The target is a DUF4440 domain-containing protein from Pseudomonadota: MSQDMEELTALNRDYVASVQNCDVKRFDQILAPEFYCSNPDKTLVDRAAFLEQTARPIAIRNLREHDVIIRIMGDFAIIHAGTSYTTGDGQQATGRYTDCWAKKNGRWLAVSAHVSR

Our starting binder is a 120-residue nanobody, numbered sequentially: QVQLQESGGGLVQPGGSLRLSCAASGFTVGDYQMSWVRQAPGEGREWVSSILDGSDITFYAKSVKGRFTIARDNVKNTLYLLMDSLKSDDTAVYYCAKKNIPGGNAEWSWGQGTQVTVSS

In silico complex, binder last:
Amino acid sequence: MSQDMEELTALNRDYVASVQNCDVKRFDQILAPEFYCSNPDKTLVDRAAFLEQTARPIAIRNLREHDVIIRIMGDFAIIHAGTSYTTGDGQQATGRYTDCWAKKNGRWLAVSAHVSR
Amino acid sequence: QVQLQESGGGLVQPGGSLRLSCAASGFTVGDYQMSWVRQAPGEGREWVSSILDGSDITFYAKSVKGRFTIARDNVKNTLYLLMDSLKSDDTAVYYCAKKNIPGGNAEWSWGQGTQVTVSS
């Protein structure tokens, strides 16, 4: 397993955990300045708005990724995954994401996310 | 154990001001991410503001930015929401919330809430 694959695997876990844990400080470290996210509610948010969104209390629990595919194309990578979680009212639910990462000065940073539910 | 007690709500005219307090016990407010959330009658909960653990970094909902200020006093172990230029749309029960991370899953502890009523 390449070092890039190991790093992206760890970063993907951190991203999902940071969503679950409302971890603004971790996102401030791993999001590129040019980051955008397409949200399930059809909104597009930039880096600053995404950090604000992360600062809100979250009702879902046990957010986990599965069926992860990491595709590395030089200094660019795309991560595809399914998600599962428990809703605020206790029901099991699923979703998907497609996230794009770029390697900048030896560090992988998230440049785009797309989340569907 | 962990307890959060909101106070400072009341009836106020439009354009008025209030300071909400959230007295905390069982933890130090400066060590945890804290939020204010409100719920108007017949509506879902609406996030108002958050303050990060260990810093002064704050976030505000668009509907309150420029009018409300979140702050904390670690000596009094109290979180505040300073509300200026109040509007009728600000009428709600206001809750303070503490982020917990037991075993890598964030949970939020909630207070009982304090009623804010803005009436013309």
């Amino acid at each position: 397993m390449s070092q890039d694959m190991e790093e992206l695997t760890a970063l993907n876990r951190d991203y999902v955990a940071s969503v679950q844990n409302c971890d603004v400080k971790r996102f401030d470290q791993i999001l590129a300045p040019e980051f955008y996210c397409s949200n399930p509610d059809k909104t597009l948010v930039d880096r600053a708005a995404f950090l604000e969104q992360t600062a809100r209390p979250i009702a879902i629990r046990n957010l986990r990724e599965h069926d992860v595919i990491i595709r590395i194309m030089g200094d660019f990578a795309i991560i595809h995954a399914g998600t599962s979680y428990t809703t605020g009212d206790g029901q099991q639910a699923t979703g998907r994401y497609t996230d794009c990462w770029a390697k900048k000065n030896g560090r992988w940073l998230a440049v785009s996310a797309h989340v569907s539910r | 154990q962990v307890q959060l007690q909101e106070s400072g709500g009341g009836l106020v005219q439009p354009g008025g001001s209030l300071r909400l307090s959230c007295a905390a016990s069982g933890f130090t407010v400066g060590d945890y991410q804290m939020s204010w959330v409100r719920q108007a009658p017949g509506e879902g909960r609406e996030w108002v503001s958050s303050i990060l653990d260990g810093s002064d970094i704050t976030f505000y909902a668009k509907s309150v930015k420029g009018r409300f200020t979140i702050a904390r006093d670690n000596v009094k172990n109290t979180l505040y929401l300073l509300m200026d230029s109040l509007k009728s749309d600000d009428t709600a029960v206001y809750y303070c919330a503490k982020k917990n991370i037991p075993g890598g899953n964030a949970e939020w502890s909630w207070g009982q809430g304090t009623q804010v009523t803005v009436s013309s």

The site spans target residues Gln20 to Lys25 and Leu51 to Asn62, partly helix and partly loop. The binder meets it with all three CDR loops and some framework. Below, residues belong to the binder unless assigned to the target. Every structure and binding effect here is a model's presumably reasonable guess; none is measured.

Trp108, in CDR3, rests against target Cys22 and Pro57. Does W108F disrupt association? Yes, severely, the model predicts. No reliable arrangement of the pair emerges, so we can only suspect that the smaller ring fits poorly in this version of the loop.

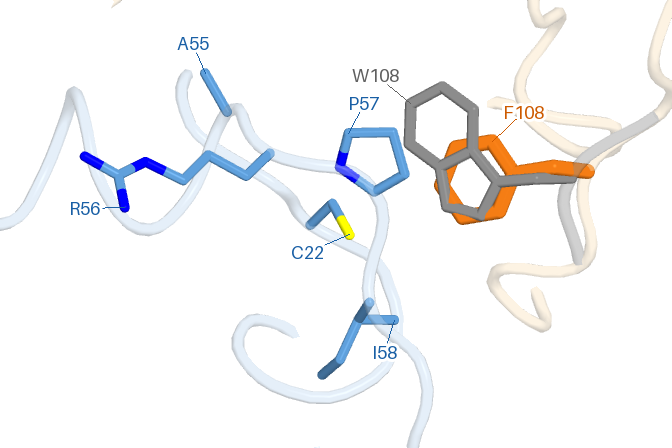
W108F, with the old side chain gray, the new one orange, and target residues including Cys22 and Pro57 blue. Only one of the repeated predictions is pictured each time, with dashes for its possible hydrogen bonds; some don't hold up in repeat predictions, and the text doesn't count them.

Phe59, in CDR2, covers target Val24, Leu51, Glu52 and Ala55, while CDR3's Asn105 and Ala106 hydrogen-bond to target Asn62 and Asn21, respectively. Frankly, are F59V, N105Y and A106V bad news? Yes, predicted binding suffers badly, and the binder's placement becomes uncertain. Valine may be too short to replace the ring, though any of the three could be responsible.

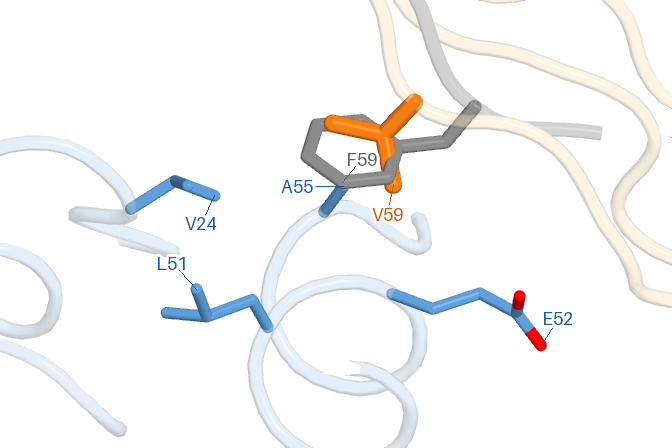
F59V beside target Val24, Leu51, Glu52 and Ala55.

Leu52, in CDR2, touches target Val24 and Lys25, adjoining Phe59's patch, and CDR3's Lys99 hydrogen-bonds to the target backbone at Asn21 and Cys22. If the starting design acquires L52V, F59H and K99H, which way does binding move? Far downward, most likely. The model cannot settle on a complex; perhaps hydrophobic coverage shrinks and histidine lacks lysine's reach.

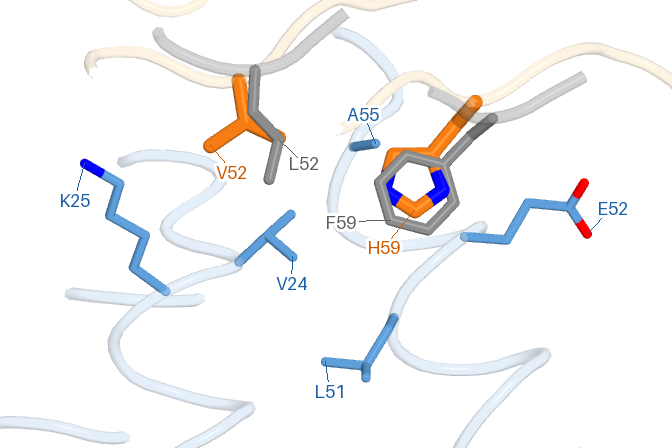
F59H and L52V near target Val24, Lys25 and Leu51.

Pro102, in CDR3, has no consistent contact with the target. Does the P102I variant retain less affinity? No, it is predicted to hold more, and becomes the current lead. Isoleucine makes no lasting contact either, but Asn105 now leans on target Arg61, while Ser35 leaves target Pro57 and Gly104 loses its bond to target Asn21. Removing proline's backbone constraint may let the loop resettle.

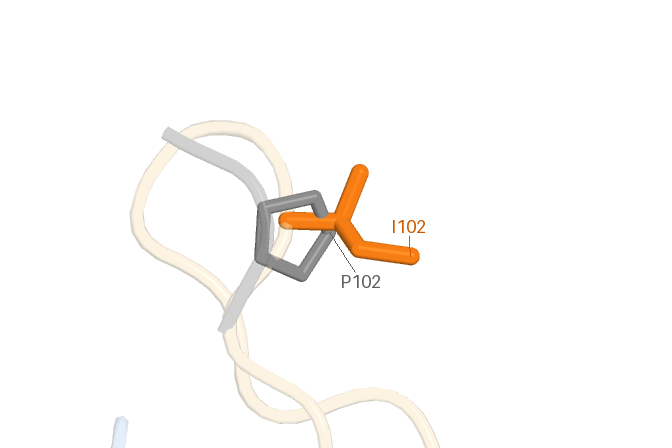
P102I, with no target residue near enough to draw.

Gln33, in CDR1, hydrogen-bonds to the backbone of target Ala55, and CDR2's Asp53 forms a salt bridge with target Lys25. Asn105 meets target Gln20, Arg61 and Asn62. Would you rate Q33W, D53W and N105Q positive, negative or null for affinity? Strongly negative, most likely. No dependable complex appears, plausibly because two bulky rings replace polar partners.

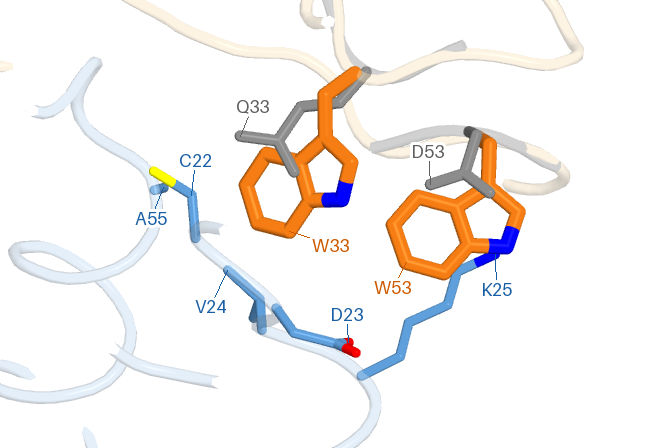
D53W and Q33W laid onto the earlier pose, near target Asp23, Lys25 and Ala55.

Ser35, in CDR1, grazes target Ala55 and Pro57, and CDR2's Gly54 brushes target Lys25, Asp53's partner. Do S35R, D53E and G54F disrupt association? Yes, the predicted loss is large. Arg35 bonds to the target backbone at Ala55 and Arg56, but Gln33 and Lys99 each surrender an existing backbone bond. Glu53 loses the salt bridge and approaches target Asp23, where like charges may repel. New hydrogen bonds need not mean a net gain.

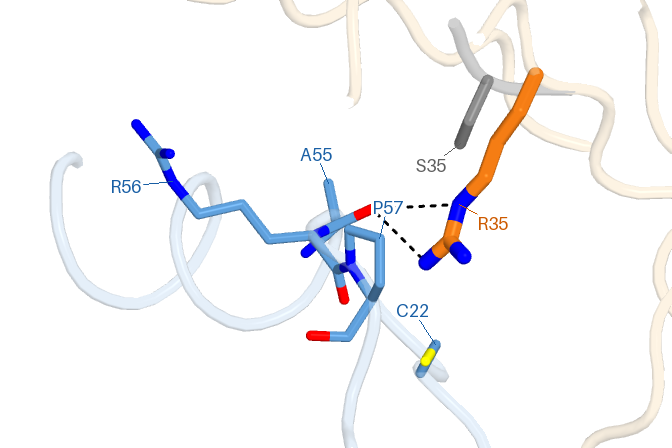
S35R near target Ala55, Arg56 and Pro57.

Ala106 nestles against target Asn21, while Gln33 and Asp53 hold target Ala55 and Lys25. Are Q33M, D53Y and A106N bad news for binding? Yes, very bad, by prediction. The geometry is unresolved, but methionine cannot donate glutamine's hydrogen bond and tyrosine lacks aspartate's charge, so both are suspects.

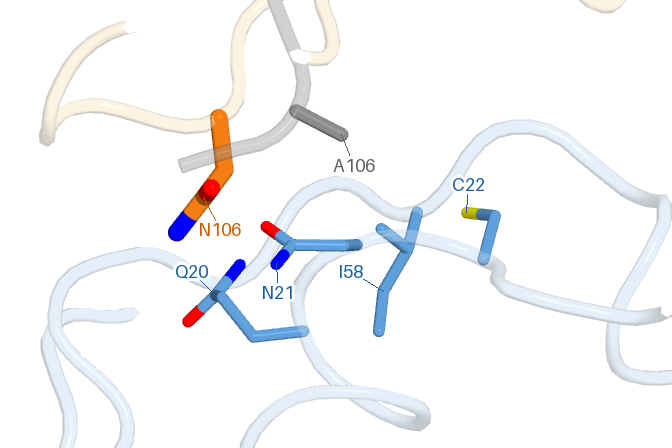
A106N beside target Gln20, Asn21 and Cys22.

In the current lead, Trp108 lies against target Pro57, Gln33 bonds to target Ala55, and Gly54 skims target Lys25. Suppose we add Q33R, G54N and W108F: where does binding go? Steeply downward, most likely. Yet Arg33 bonds to the target backbone at both Cys22 and Ala55, and Phe108 still meets the proline. These contacts do not explain the loss.

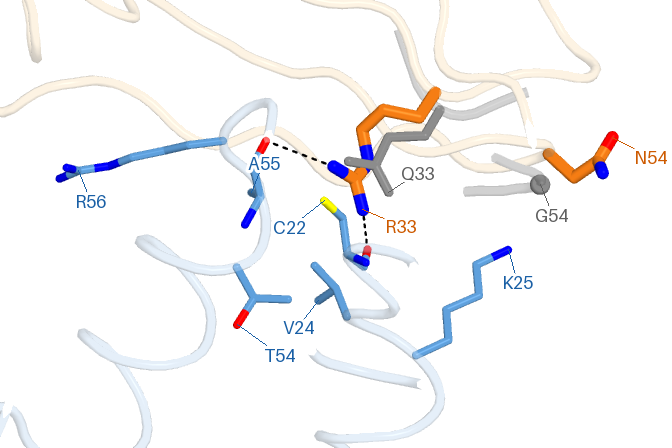
Q33R and G54N near target Cys22, Lys25 and Ala55.

Glu107, in CDR3, pairs with target Arg61, much as Asp53 does with target Lys25, while Gln33 holds target Ala55. Does a variant with Q33R, D53P and E107Q retain less affinity? Yes, far less is predicted, with no trustworthy placement. Removing both acids probably sacrifices both salt bridges, and proline may also distort CDR2.

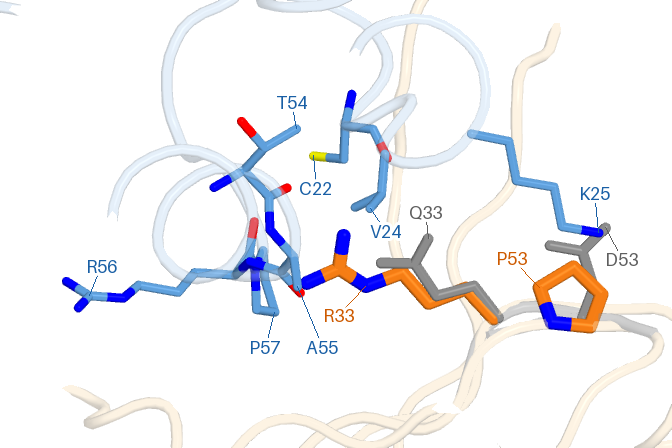
Q33R and D53P laid onto the earlier pose, near target Val24, Lys25 and Ala55.

Gln33 and CDR2's Ser50 both bond to the backbone of target Ala55, and Glu107 reaches target Arg61. Are Q33Y, S50V and E107D positive, negative or null? Heavily negative, the model expects. Tyr33 keeps a backbone bond, but Val50 has no hydroxyl to offer, and Asp107 loses the salt bridge. Keeping the charge may be insufficient when the side chain is shorter.

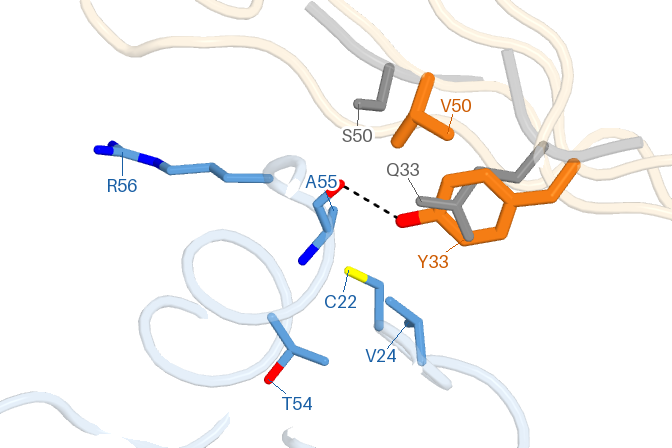
Q33Y and S50V around target Thr54, Ala55 and Arg56.

Asp53 and, faintly, Gly54 meet target Lys25, while Lys99 bonds to target Asn21 and Cys22. Do D53E, G54D and K99I disrupt association? No, predicted association is about the same, and the current lead stays. This time Glu53 keeps the salt bridge. Ile99 presses against target Cys22 and Ser35 regains target Pro57, perhaps offsetting the lost hydrogen bonds.

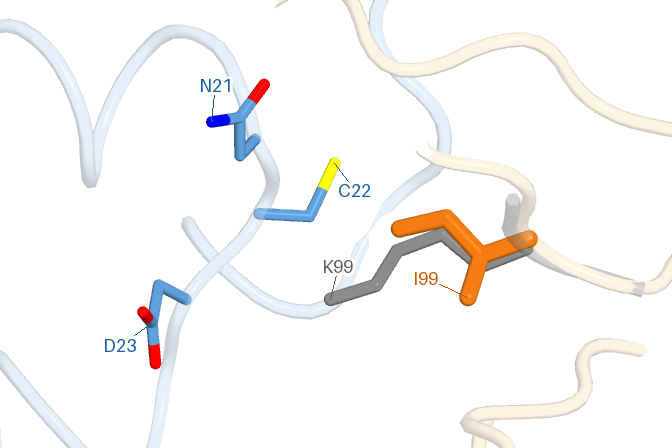
K99I beside target Asn21, Cys22 and Asp23.

Return to Trp108, resting on target Pro57. Plainly put, is W108A bad news? Yes, modelled binding suffers. Alanine makes no sustained contact, which suggests that a methyl group cannot replace an aromatic face against the proline ring.

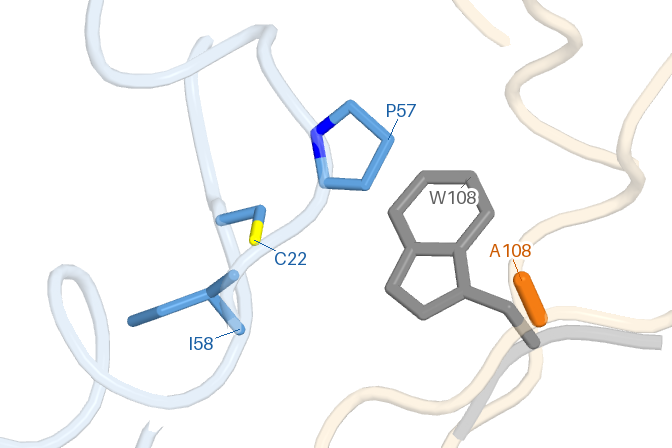
W108A near target Cys22, Pro57 and Ile58.

Phe59 covers the patch around target Leu51, CDR3's Gly104 grazes target Gln20 and Asn21, and Trp108 meets target Pro57. With F59I, G104Q and W108G, which way would binding move? Sharply downward, most likely. The model finds no convincing fit, possibly because two aromatic supports disappear together.

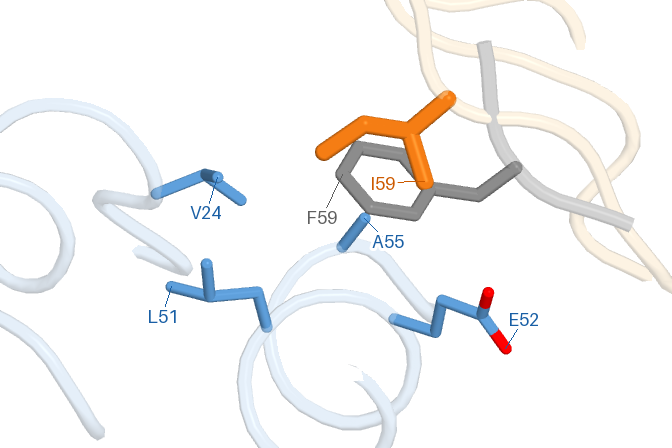
F59I facing target Val24, Leu51, Glu52 and Ala55.

Within CDR3, Asn100 has no regular target partner, Ile101 touches target Asn21, and Trp108 touches target Pro57. Does a variant with N100S, I101V and W108F retain less affinity? No, it is predicted to hold more, and becomes the current lead. Val101 preserves its contact, Phe108 reaches target Pro57 and Ile58, and Ser35 and Lys99 settle against target Pro57 and Cys22, respectively. Given the first round, phenylalanine's fit seems to depend on the surrounding loop, though no single mutation can take the credit.

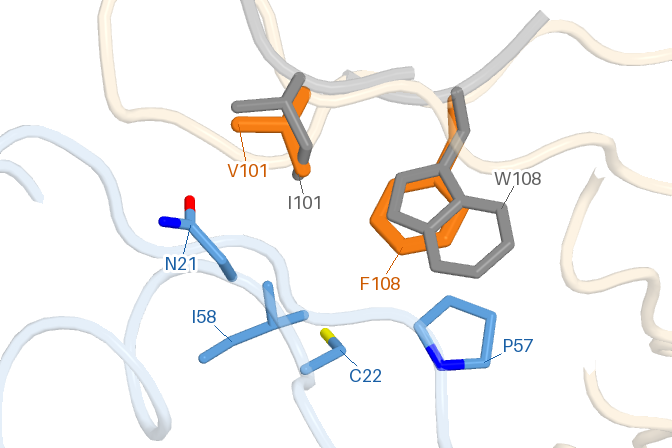
W108F and I101V near target Asn21, Pro57 and Ile58.

Phe108 now sits on target Pro57 and Ile58, while Gln33 and Asn105 bond to target Ala55 and Asn62. How would you rate Q33Y, N105L and F108P for affinity? Strongly negative, most likely, and the binder's position is left in doubt. Leucine cannot make side-chain hydrogen bonds, and proline removes the aromatic ring while possibly bending the loop.

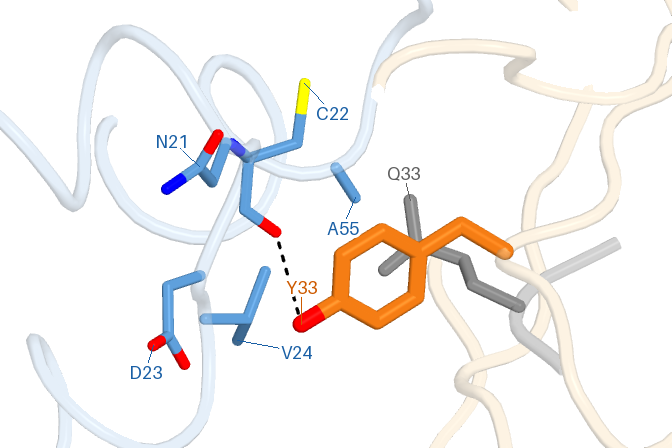
Q33Y near target Cys22, Val24 and Ala55.

Gly30 in CDR1, and Gly54 and Ile57 in CDR2, make no persistent target contact in the current lead. Do G30N, G54N and I57V disrupt association? No, predicted association improves, and all three are carried forward. Asn54 only brushes target Lys25, but Leu52 now lies against that lysine. The benefit may be indirect, through loop shape.

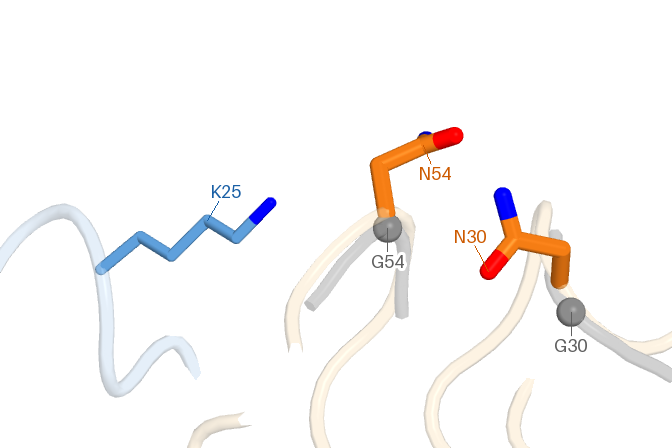
G54N and G30N with target Lys25.

Ser35 lightly meets target Ala55 and Pro57, CDR2's Ser55 skims target Lys25, and Lys99 bonds to the target backbone at Asn21 and Cys22. Honestly, do S35D, S55G and K99S spell trouble? Yes, computed binding suffers greatly, with no credible complex to inspect. Aspartate may bury an unpaired charge, and serine probably offers neither lysine's reach nor isoleucine's bulk.

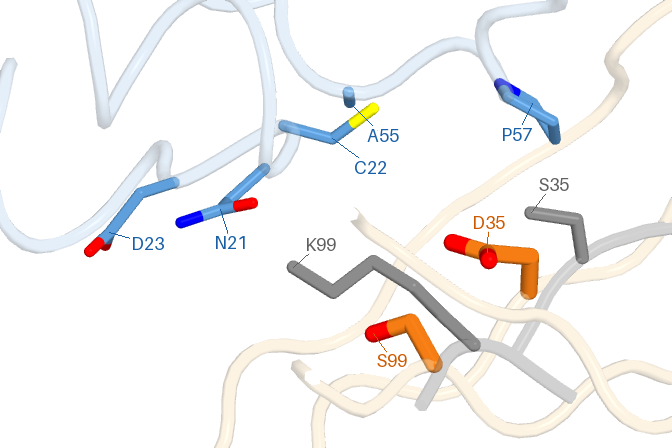
K99S and S35D near target Asn21, Cys22, Ala55 and Pro57.

Leu52 fits against target Val24 and Lys25. If the current lead acquires L52F, where does binding head? Far downward, most likely. Phenylalanine keeps both contacts, but Gln33 loses its bond to target Ala55, and framework Trp47 trades target Arg56 and Pro57 for that alanine. The larger ring seems to push the binder out of register.

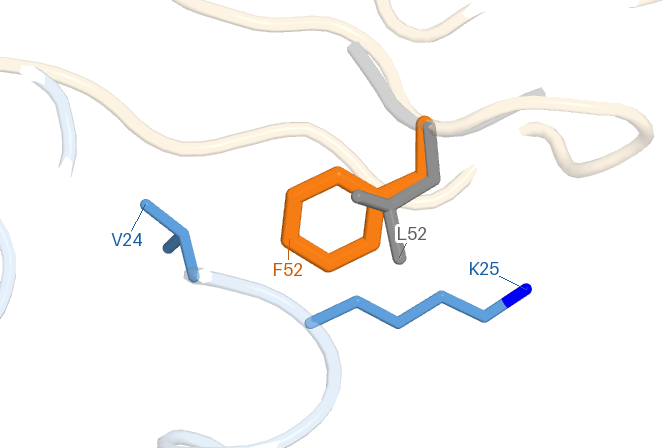
L52F beside target Val24 and Lys25, with the old binder laid onto the new pose.

Asn105 leans on target Arg61 and bonds to both backbone and side chain of target Asn62. Does the N105D variant retain less affinity? Yes, less is predicted. Asp105 touches target Gln20 and keeps the backbone bond, but the side-chain bond goes, as does Glu107's salt bridge. Aspartate lacks the amide's hydrogen donor, and its charge may disturb nearby Glu107.

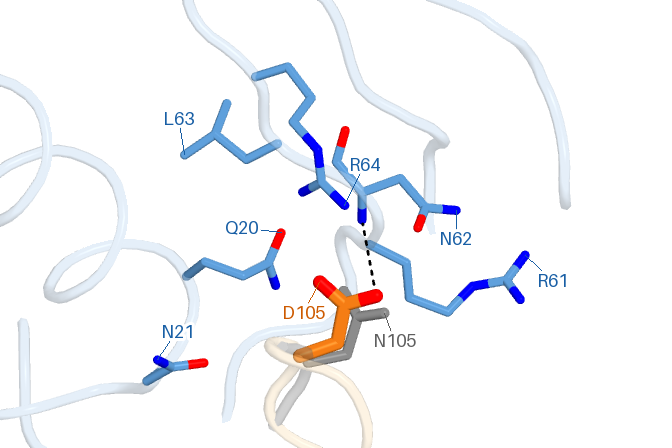
N105D among target Gln20, Arg61 and Asn62.

The best design carries G30N, G54N, I57V, N100S, I101V, P102I and W108F. Its interface is confidently modelled, and it is predicted to bind far better than the start: QVQLQESGGGLVQPGGSLRLSCAASGFTVNDYQMSWVRQAPGEGREWVSSILDNSDVTFYAKSVKGRFTIARDNVKNTLYLLMDSLKSDDTAVYYCAKKSVIGGNAEFSWGQGTQVTVSS

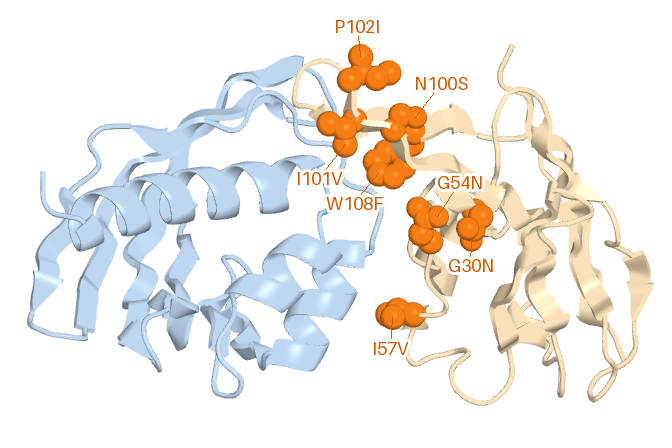
The final complex, with the target pale blue, the binder pale orange and the changed side chains as orange spheres.

So what does this target want? The predictions favor hydrophobic cover in two places: Trp47, Phe108 and Trp110 around target Pro57, and Leu52 and Phe59 around target Val24. Position 108 prefers an aromatic ring, with the choice apparently depending on its loop, while position 52 prefers leucine to phenylalanine.

They also favor keeping the polar partners: Gln33 and Ser50 for the backbone of target Ala55, Ala106's backbone for target Asn21, a neutral amide at 105 for target Asn62, and acids at 53 and 107 that reach target Lys25 and Arg61. Position 99 appears to accept lysine or isoleucine against target Cys22. Most of these were changed only in combination, so their individual importance is inferred.

The predictions discourage stripping away aromatic rings, crowding position 52, abandoning the salt bridges, or adding charge at 105 and perhaps 35. They favor preserving the central contacts while adjusting the loop residues around them.